The target was a glycosyltransferase 2-like domain-containing protein from Burkholderiales.

Target sequence: MLVTIVVLNYNYEKFVGEAIDSALAQTYPTLEVVVVDNGSTDRSLAVIARFAERVRVVRVPTNIGQGQGYNRGFEAARGDWIVWLDADDVLDADAISTCIELAKATTAKVQFPLRCIDQDGRPLPGTVPYLRHQGDVLPLIRLFGHYGGPPGSGNLYRRSAIQPYFPVDPG

Starting minibinder: MELILTEKEIDDIVSIFIDLYPEIFKALFGNKEELREYLLKNPDAQKDFSLIFNEALKSGRVKKSDDGEFYVVNR

This is the structural model for those sequences.
């Protein structure tokens, strides 16, 4: 099964290289990495260009919201499973292989451990085991606060399960 | 360290990047003039693109002709 990791970048020149490296360093062998640049004005484009041999790139010419990045990443993704990775986040090397091993034929999503935050971006104590249930994405959206689409890092989604919800509100 | 490239060096790097990675070039920059201006205005970006160019030379994906022009080699 092919997994697409969509790296979402806007003006994170100092971090996006590490995010892409972590996506490319996965132990799971059947990957593609798609980098979506949401209209960056910093040095991001040059950093992303260093990965030209190993990634696909989509650029949104003007930042009109986070949801547009999710929509363009979804459109570009070829995998049976999709992960969104924010450019300031890093995946553990076994993140994808661990999640794929847990997936069943009916699994809509697999959640791996997240830093829990409130609607203002402040850390909440501990992990939230209840939010690890398959198909239950709504509490994660509320915990991450003001996302305009699916939660970011920490979730592996089956493409067919999330397709009816796309396109999400672009902004 | 300042990585100050001549305009000729920038033009060579731009032309080779376009030939190596036309889809990513189109996605990130759109046209040759935009990439060229991006590099002229951003010395740190010149370092990133110099790395790309030098790695392509080192791997043999790019070679220099007898006329001194760089070109991409199909492998």
């Amino acid at each position: 099964m092919l997994v697409t990791i969509v790296v979402l970048n806007y003006n994170y020149e100092k971090f996006v290289g590490e995010a892409i490296d972590s996506a490319l360093a996965q132990t799971y062998p059947t990957l593609e990495v798609v980098v979506v640049d949401n209209g960056s004005t910093d040095r991001s484009l040059a950093v992303i260009a260093r990965f030209a041999e190993r990634v696909r790139v989509v650029r949104v010419p003007t930042n009109i919201g986070q949801g547009q990045g999710y929509n363009r990443g979804f459109e570009a993704a070829r995998g049976d499973w999709i992960v969104w990775l924010d450019a300031d986040d890093v995946l553990d090397a076994d993140a994808i292989s661990t999640c794929i091993e847990l997936a069943k034929a009916t699994t809509a999503k697999v959640q791996f451990p997240l830093r829990c935050i409130d609607q203002d971006g402040r850390p909440l104590p501990g992990t939230v085991p209840y939010l690890r249930h398959q198909g239950d994405v709504l509490p994660l959206i509320r915990l991450f606060g003001h996302y305009g689409g699916p939660p970011g890092s920490g979730n592996l989604y089956r493409r067919s399960a999330i397709q009816p919800y796309f396109p999400v509100d672009p902004g | 360290m300042e990585l100050i490239l001549t305009e000729k060096e920038i033009d060579d790097i731009v032309s080779i990047f376009i030939d190596l990675y036309p889809e990513i070039f189109k996605a990130l920059f759109g046209n040759k003039e935009e990439l060229r201006e991006y590099l002229l205005k951003n010395p740190d970006a010149q370092k990133d693109f110099s790395l790309i160019f030098n790695e392509a030379l080192k791997s043999g994906r790019v070679k220099k002709s007898d006329d001194g022009e760089f070109y991409v080699v199909n492998r």

All structures and outcomes described here are computed predictions, not measurements.

The binder with I24R and D44Q was predicted to fall far short of the reference (the best design so far, initially the starting one). Binder I24, in helix 2, had rested against target A52 and V57, while binder D44, in helix 4, had only grazed target R43. The mutant could not be placed reliably. Arginine plausibly suited that nonpolar patch poorly, but neither change was tested alone.

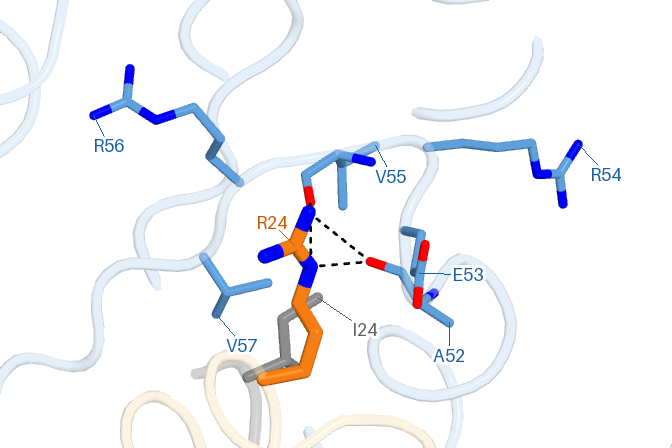
I24R near target A52 and V57, with the old side chain gray, the new one orange and target residues blue. In every panel, a dashed line is a polar contact in that particular model; the text goes by what most predictions agree on, which may be fewer bonds.

F49S with I52Y greatly weakened predicted binding. In binder helix 4, F49 had covered target A46 and A49, and binder I52 had met target A49 and R50. No dependable binding arrangement emerged. Serine may have left the alanines uncovered, or tyrosine may have crowded the interface.

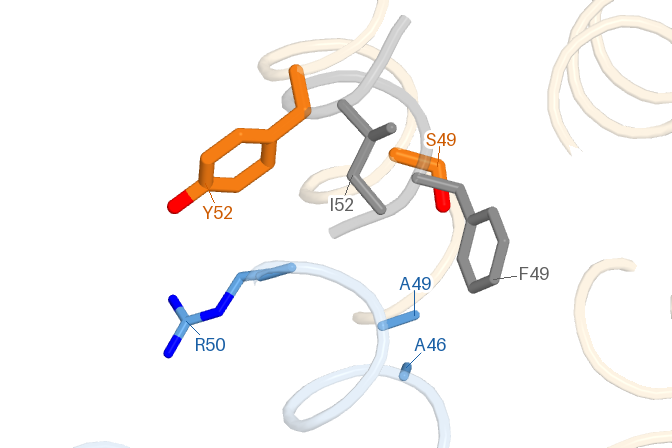
F49S and I52Y, overlaid on the reference pose, with target A46, A49 and R50.

For the F29Y and D48Q mutant, modelled binding deteriorated sharply. Binder F29, in helix 2, had contacted target L45, and binder D48, in helix 4, had formed salt bridges with target R43 and R50. The mutant's placement was uncertain. Removing a charge between arginines and adding a hydroxyl beside leucine were both possible causes.

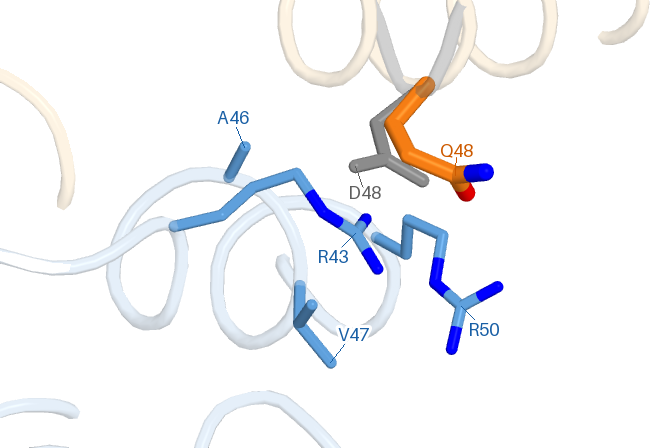
D48Q, overlaid on the reference pose, with target R43, A46 and R50.

The binder with F17I was predicted to underperform the reference by a wide margin. The ring of F17, in helix 1, had lain against target A49, and without it the model found no convincing pose. The shorter, branched isoleucine probably could not fill the same space.

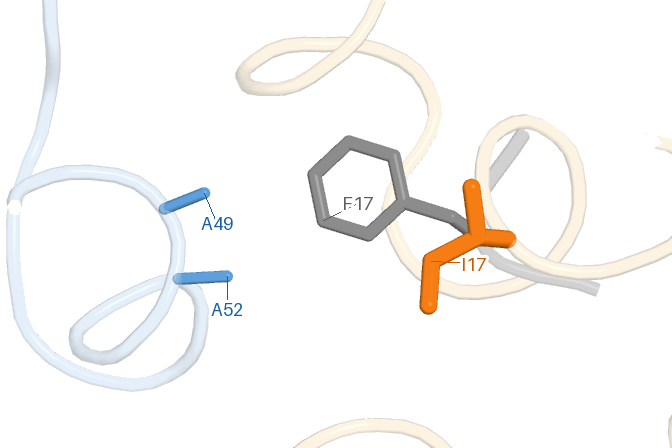
F17I beside target A49 and A52.

R61Y weakened computed binding. This binder loop arginine had paired with target E53, whereas tyrosine made no lasting contact. Binder D48 also lost its salt bridge to target R50. A new contact between binder L28 and target L45 apparently did not repay the lost charge pairing.

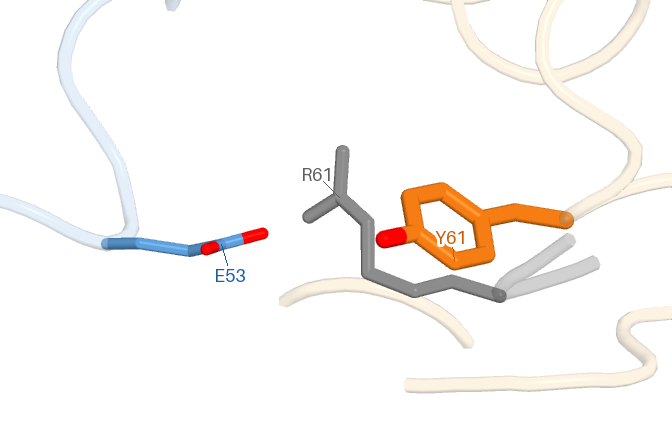
R61Y with target E53.

For the I24F mutant, predicted binding improved. Phenylalanine kept this helix 2 position's contacts with target A52 and V57 and also reached target I48 and A49, suggesting that the larger ring filled the hydrophobic patch better. Binder L28 traded target I48 and A49 for L45 and R59, and binder F17 gained target A52. This mutant became the reference.

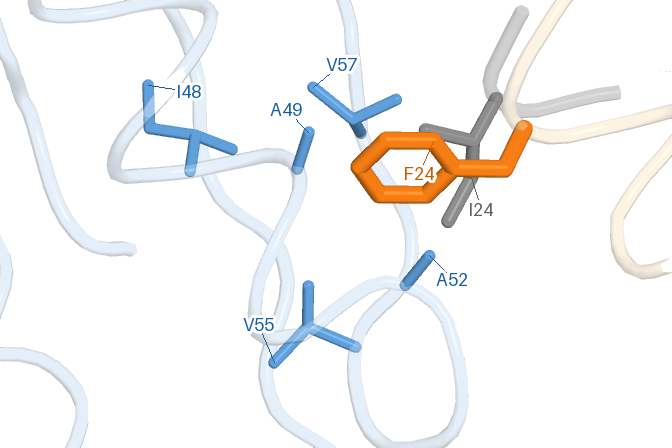
I24F among target I48, A49, A52 and V57.

The binder with L20E was expected to bind far more weakly than the reference. Neither residue at this helix 1 position held a contact with the target. However, binder F17 lost target A49 and A52, binder F25 picked them up, and binder L28 exchanged target R59 for I48. The leucine may have supported the binder's own helix packing, which a charge could disturb.

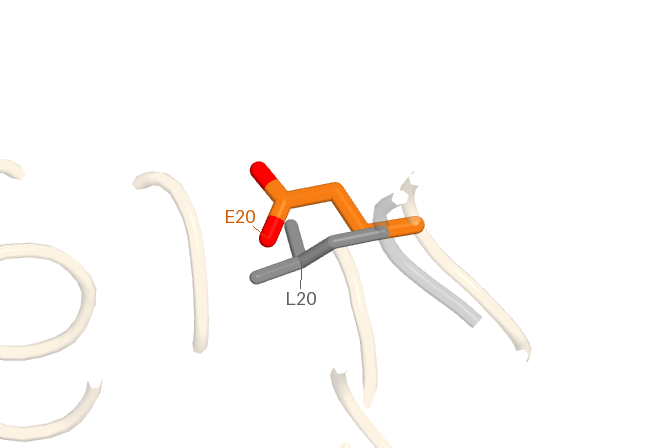
L20E, with no target residue close enough to show.

L28I reduced predicted binding. Like leucine, isoleucine at this helix 2 position touched target L45, V57 and R59, and it added a backbone hydrogen bond to R59. The contacts therefore did not explain the loss, although branching next to the backbone generally suits helices less well.

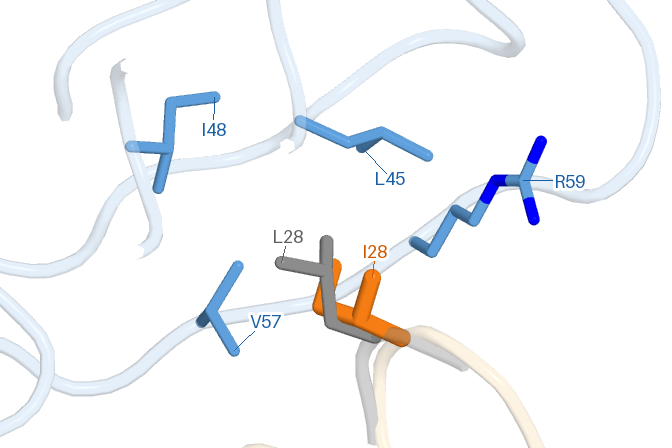
L28I with target L45, V57 and R59.

For the L28Y mutant, modelled binding stayed about the same. Tyrosine retained leucine's partners and hydrogen-bonded to target D37. Gains elsewhere, including a hydrogen bond from binder Y21 to target E53, were perhaps offset as binder F17 lost target A52 and binder Y38 lost target A46. The reference kept leucine.

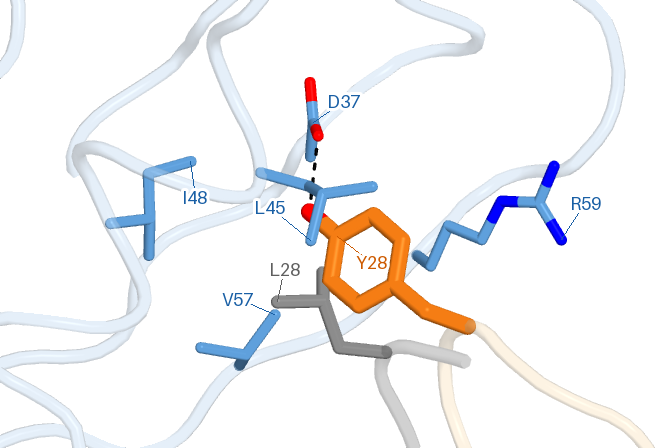
L28Y with target D37, L45, V57 and R59.

The binder with L28W trailed the reference badly in predicted binding. Where leucine had fitted against target L45, V57 and R59, tryptophan gave no trustworthy pose. Since tyrosine was tolerated, the problem was probably the bulk or shape of the double ring rather than aromatic character.

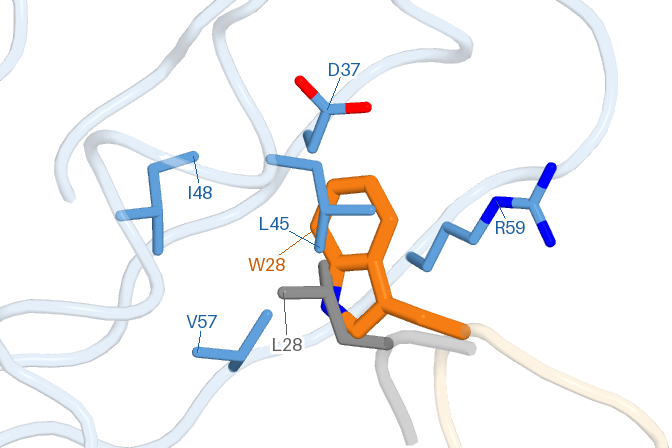
L28W with target D37, L45, V57 and R59.

D44A with A45Y left computed binding essentially unchanged. Both helix 4 positions had only brushed the target. Binder A44 had no persistent contact, while binder Y45 lay against target D42, R43 and A46 and hydrogen-bonded to the R43 backbone. The added contacts brought the pair no net benefit, and neither change was kept.

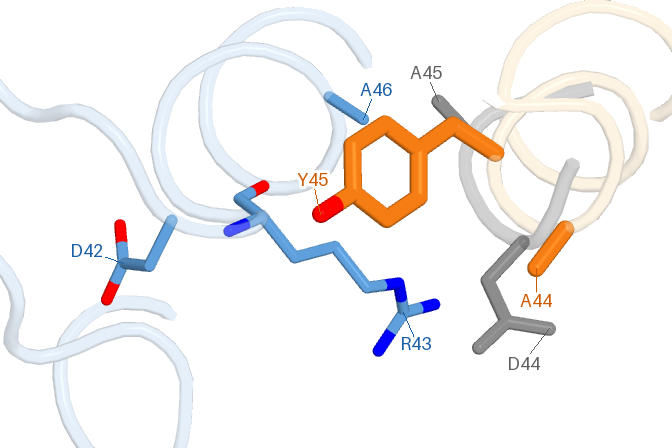
D44A and A45Y near target D42, R43 and A46.

For the Y21Q and D48E mutant, predicted binding fell steeply. Binder Q21, in a loop, still touched target A52 and E53. Binder E48 kept the salt bridge to target R50 but lost target R43 and A46, and binder F17 came away from target A49 and A52. Either the longer acid or the missing ring could have been responsible.

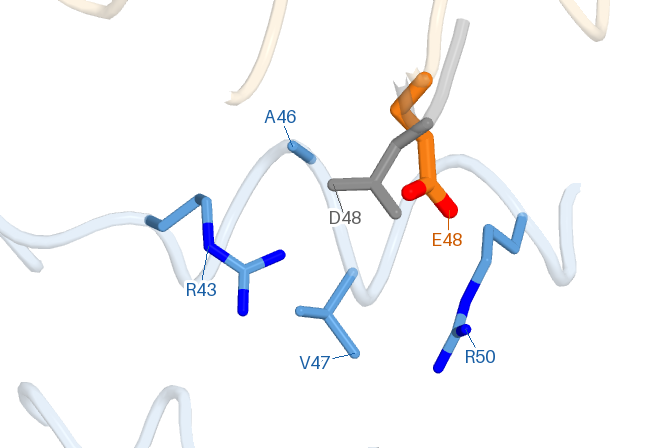
D48E with target R43, A46 and R50.

The binder with L51E was predicted to outbind the reference. Leucine at this helix 4 position had scarcely reached target R50, whereas glutamate formed a salt bridge with it. A complementary charge seemed to turn a marginal position into a useful one. L51E joined I24F in the reference.

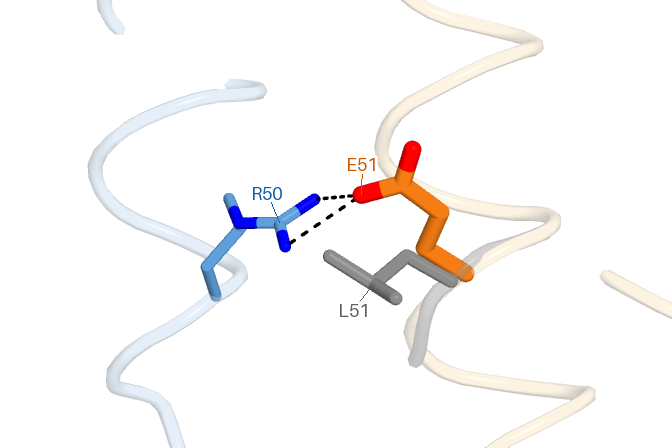
L51E beside target R50.

E37N made little difference to modelled binding. Neither side chain at this helix 3 position engaged the target consistently, so the charge there appeared dispensable. The change was not carried forward.

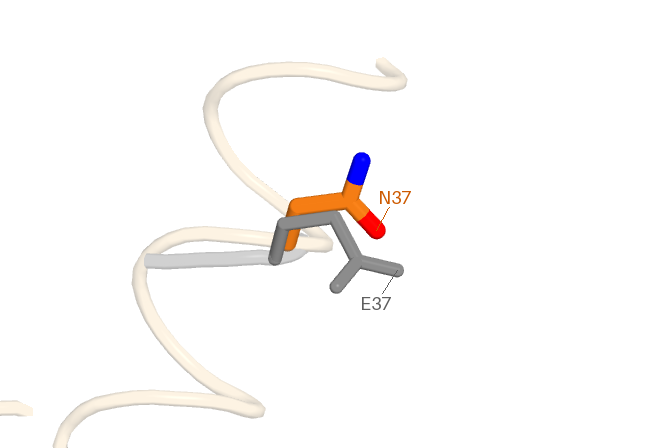
E37N, with no target residue near enough to draw.

For the Y21I mutant, computed binding deteriorated greatly. Isoleucine preserved the loop's contacts with target A52 and E53, but binder F17 lost target A49 and A52, binder L28 lost target R59, and binder F25 gained target A52. The same shifts had accompanied L20E and the mutant containing Y21Q, suggesting that the tyrosine helped hold helices 1 and 2 in position.

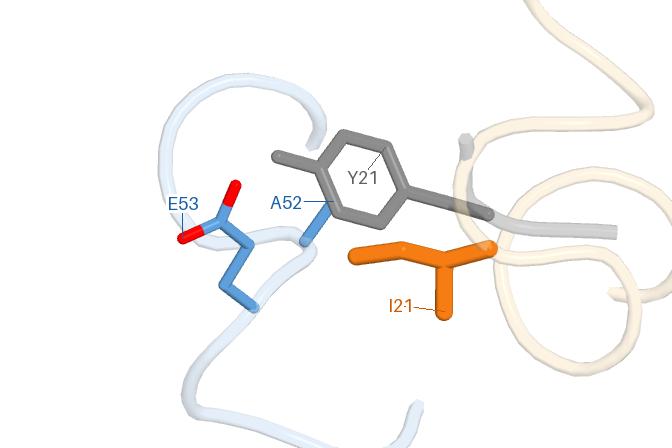
Y21I beside target A52 and E53.

The binder with K32R roughly matched the reference in predicted binding. The change conserved a positive charge in helix 3, where neither residue had a regular partner on the target. The reference retained lysine.

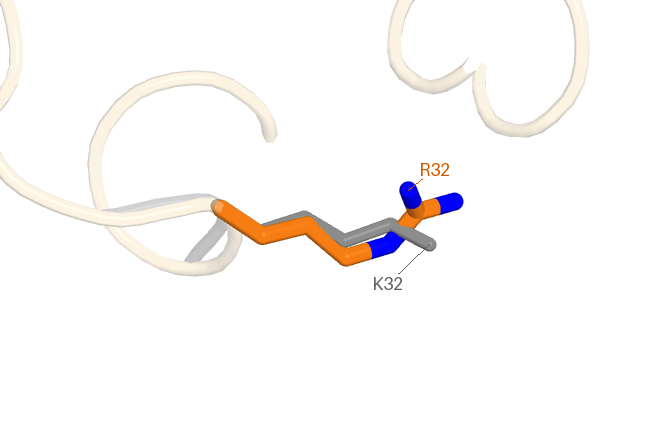
K32R, with no target residue in drawing range.

F24Y with L28V was predicted to weaken binding. In helix 2, binder Y24 kept phenylalanine's contacts and added hydrogen bonds to the backbone of target L45 and A49. Binder V28 made a backbone hydrogen bond to target R59 but no longer packed against it. Binder F17, A27 and F29 lost target A52, V57 and L45, respectively. Lost packing may have outweighed the new bonds, though the two changes could not be separated.

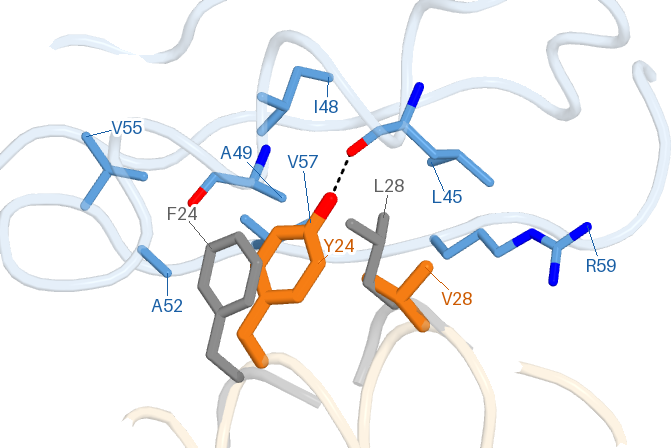
F24Y and L28V with target L45, A49, V57 and R59.

For the D19E and N42I mutant, modelled binding improved. Binder position 19, in helix 1, had no stable target contact before or after. The binder's loop residue N42 had none either, but isoleucine settled against target D42 and R43. Binder Y38, in helix 3, also gained hydrogen bonds to the backbone of target R43 and L45. The new contacts lay around the isoleucine, but the gain could be assigned only to the pair, and both changes were kept.

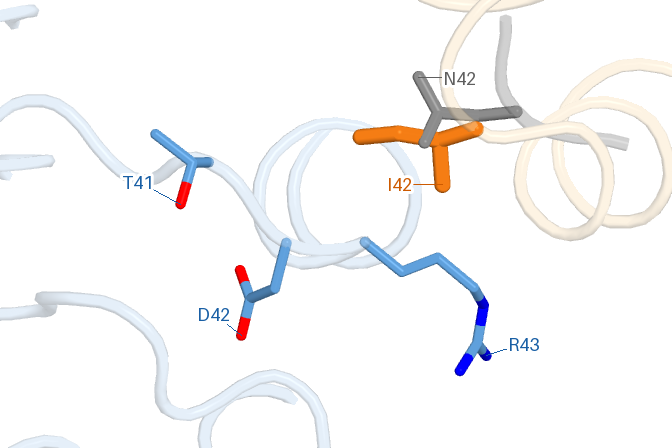
N42I beside target T41, D42 and R43.

The best design overall carried D19E, I24F, N42I and L51E. It was predicted to bind far better than the starting design, with a confidently modelled interface.

Final sequence: MELILTEKEIDDIVSIFIELYPEFFKALFGNKEELREYLLKIPDAQKDFSEIFNEALKSGRVKKSDDGEFYVVNR

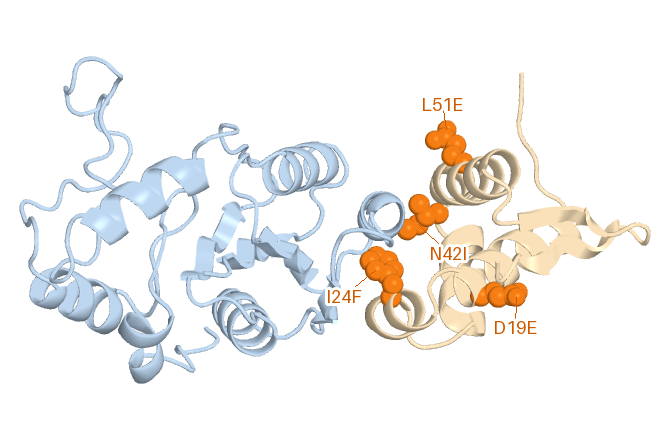
The final complex, with the target pale blue, the binder pale orange and side chains that differ from the start as orange spheres.

The predictions favored a binder that covered target L45, A46, I48, A49, A52 and V57 with nonpolar side chains. Aromatic rings did better than isoleucine at binder F17, Y21 and F24. Binder position 28 suited leucine or tyrosine, and binder A27, F29, F49 and I52 completed this face. Around it, the favored design matched charges, with binder D48 against target R43 and R50, binder E51 against target R50, and binder R61 against target E53. Binder Y38 supplied hydrogen bonds to the backbone at the start of the target helix, with binder I42 packed nearby.

The predictions disfavored isoleucine or tryptophan at binder position 28, tyrosine in place of R61, and an acid in place of L20, even though that leucine held no target contact. Arginine at binder position 24 and replacements of binder F29, D48, F49 or I52 also looked risky, but were tested only in paired changes. Extra contacts alone did not ensure better predicted binding, particularly when existing packing was lost.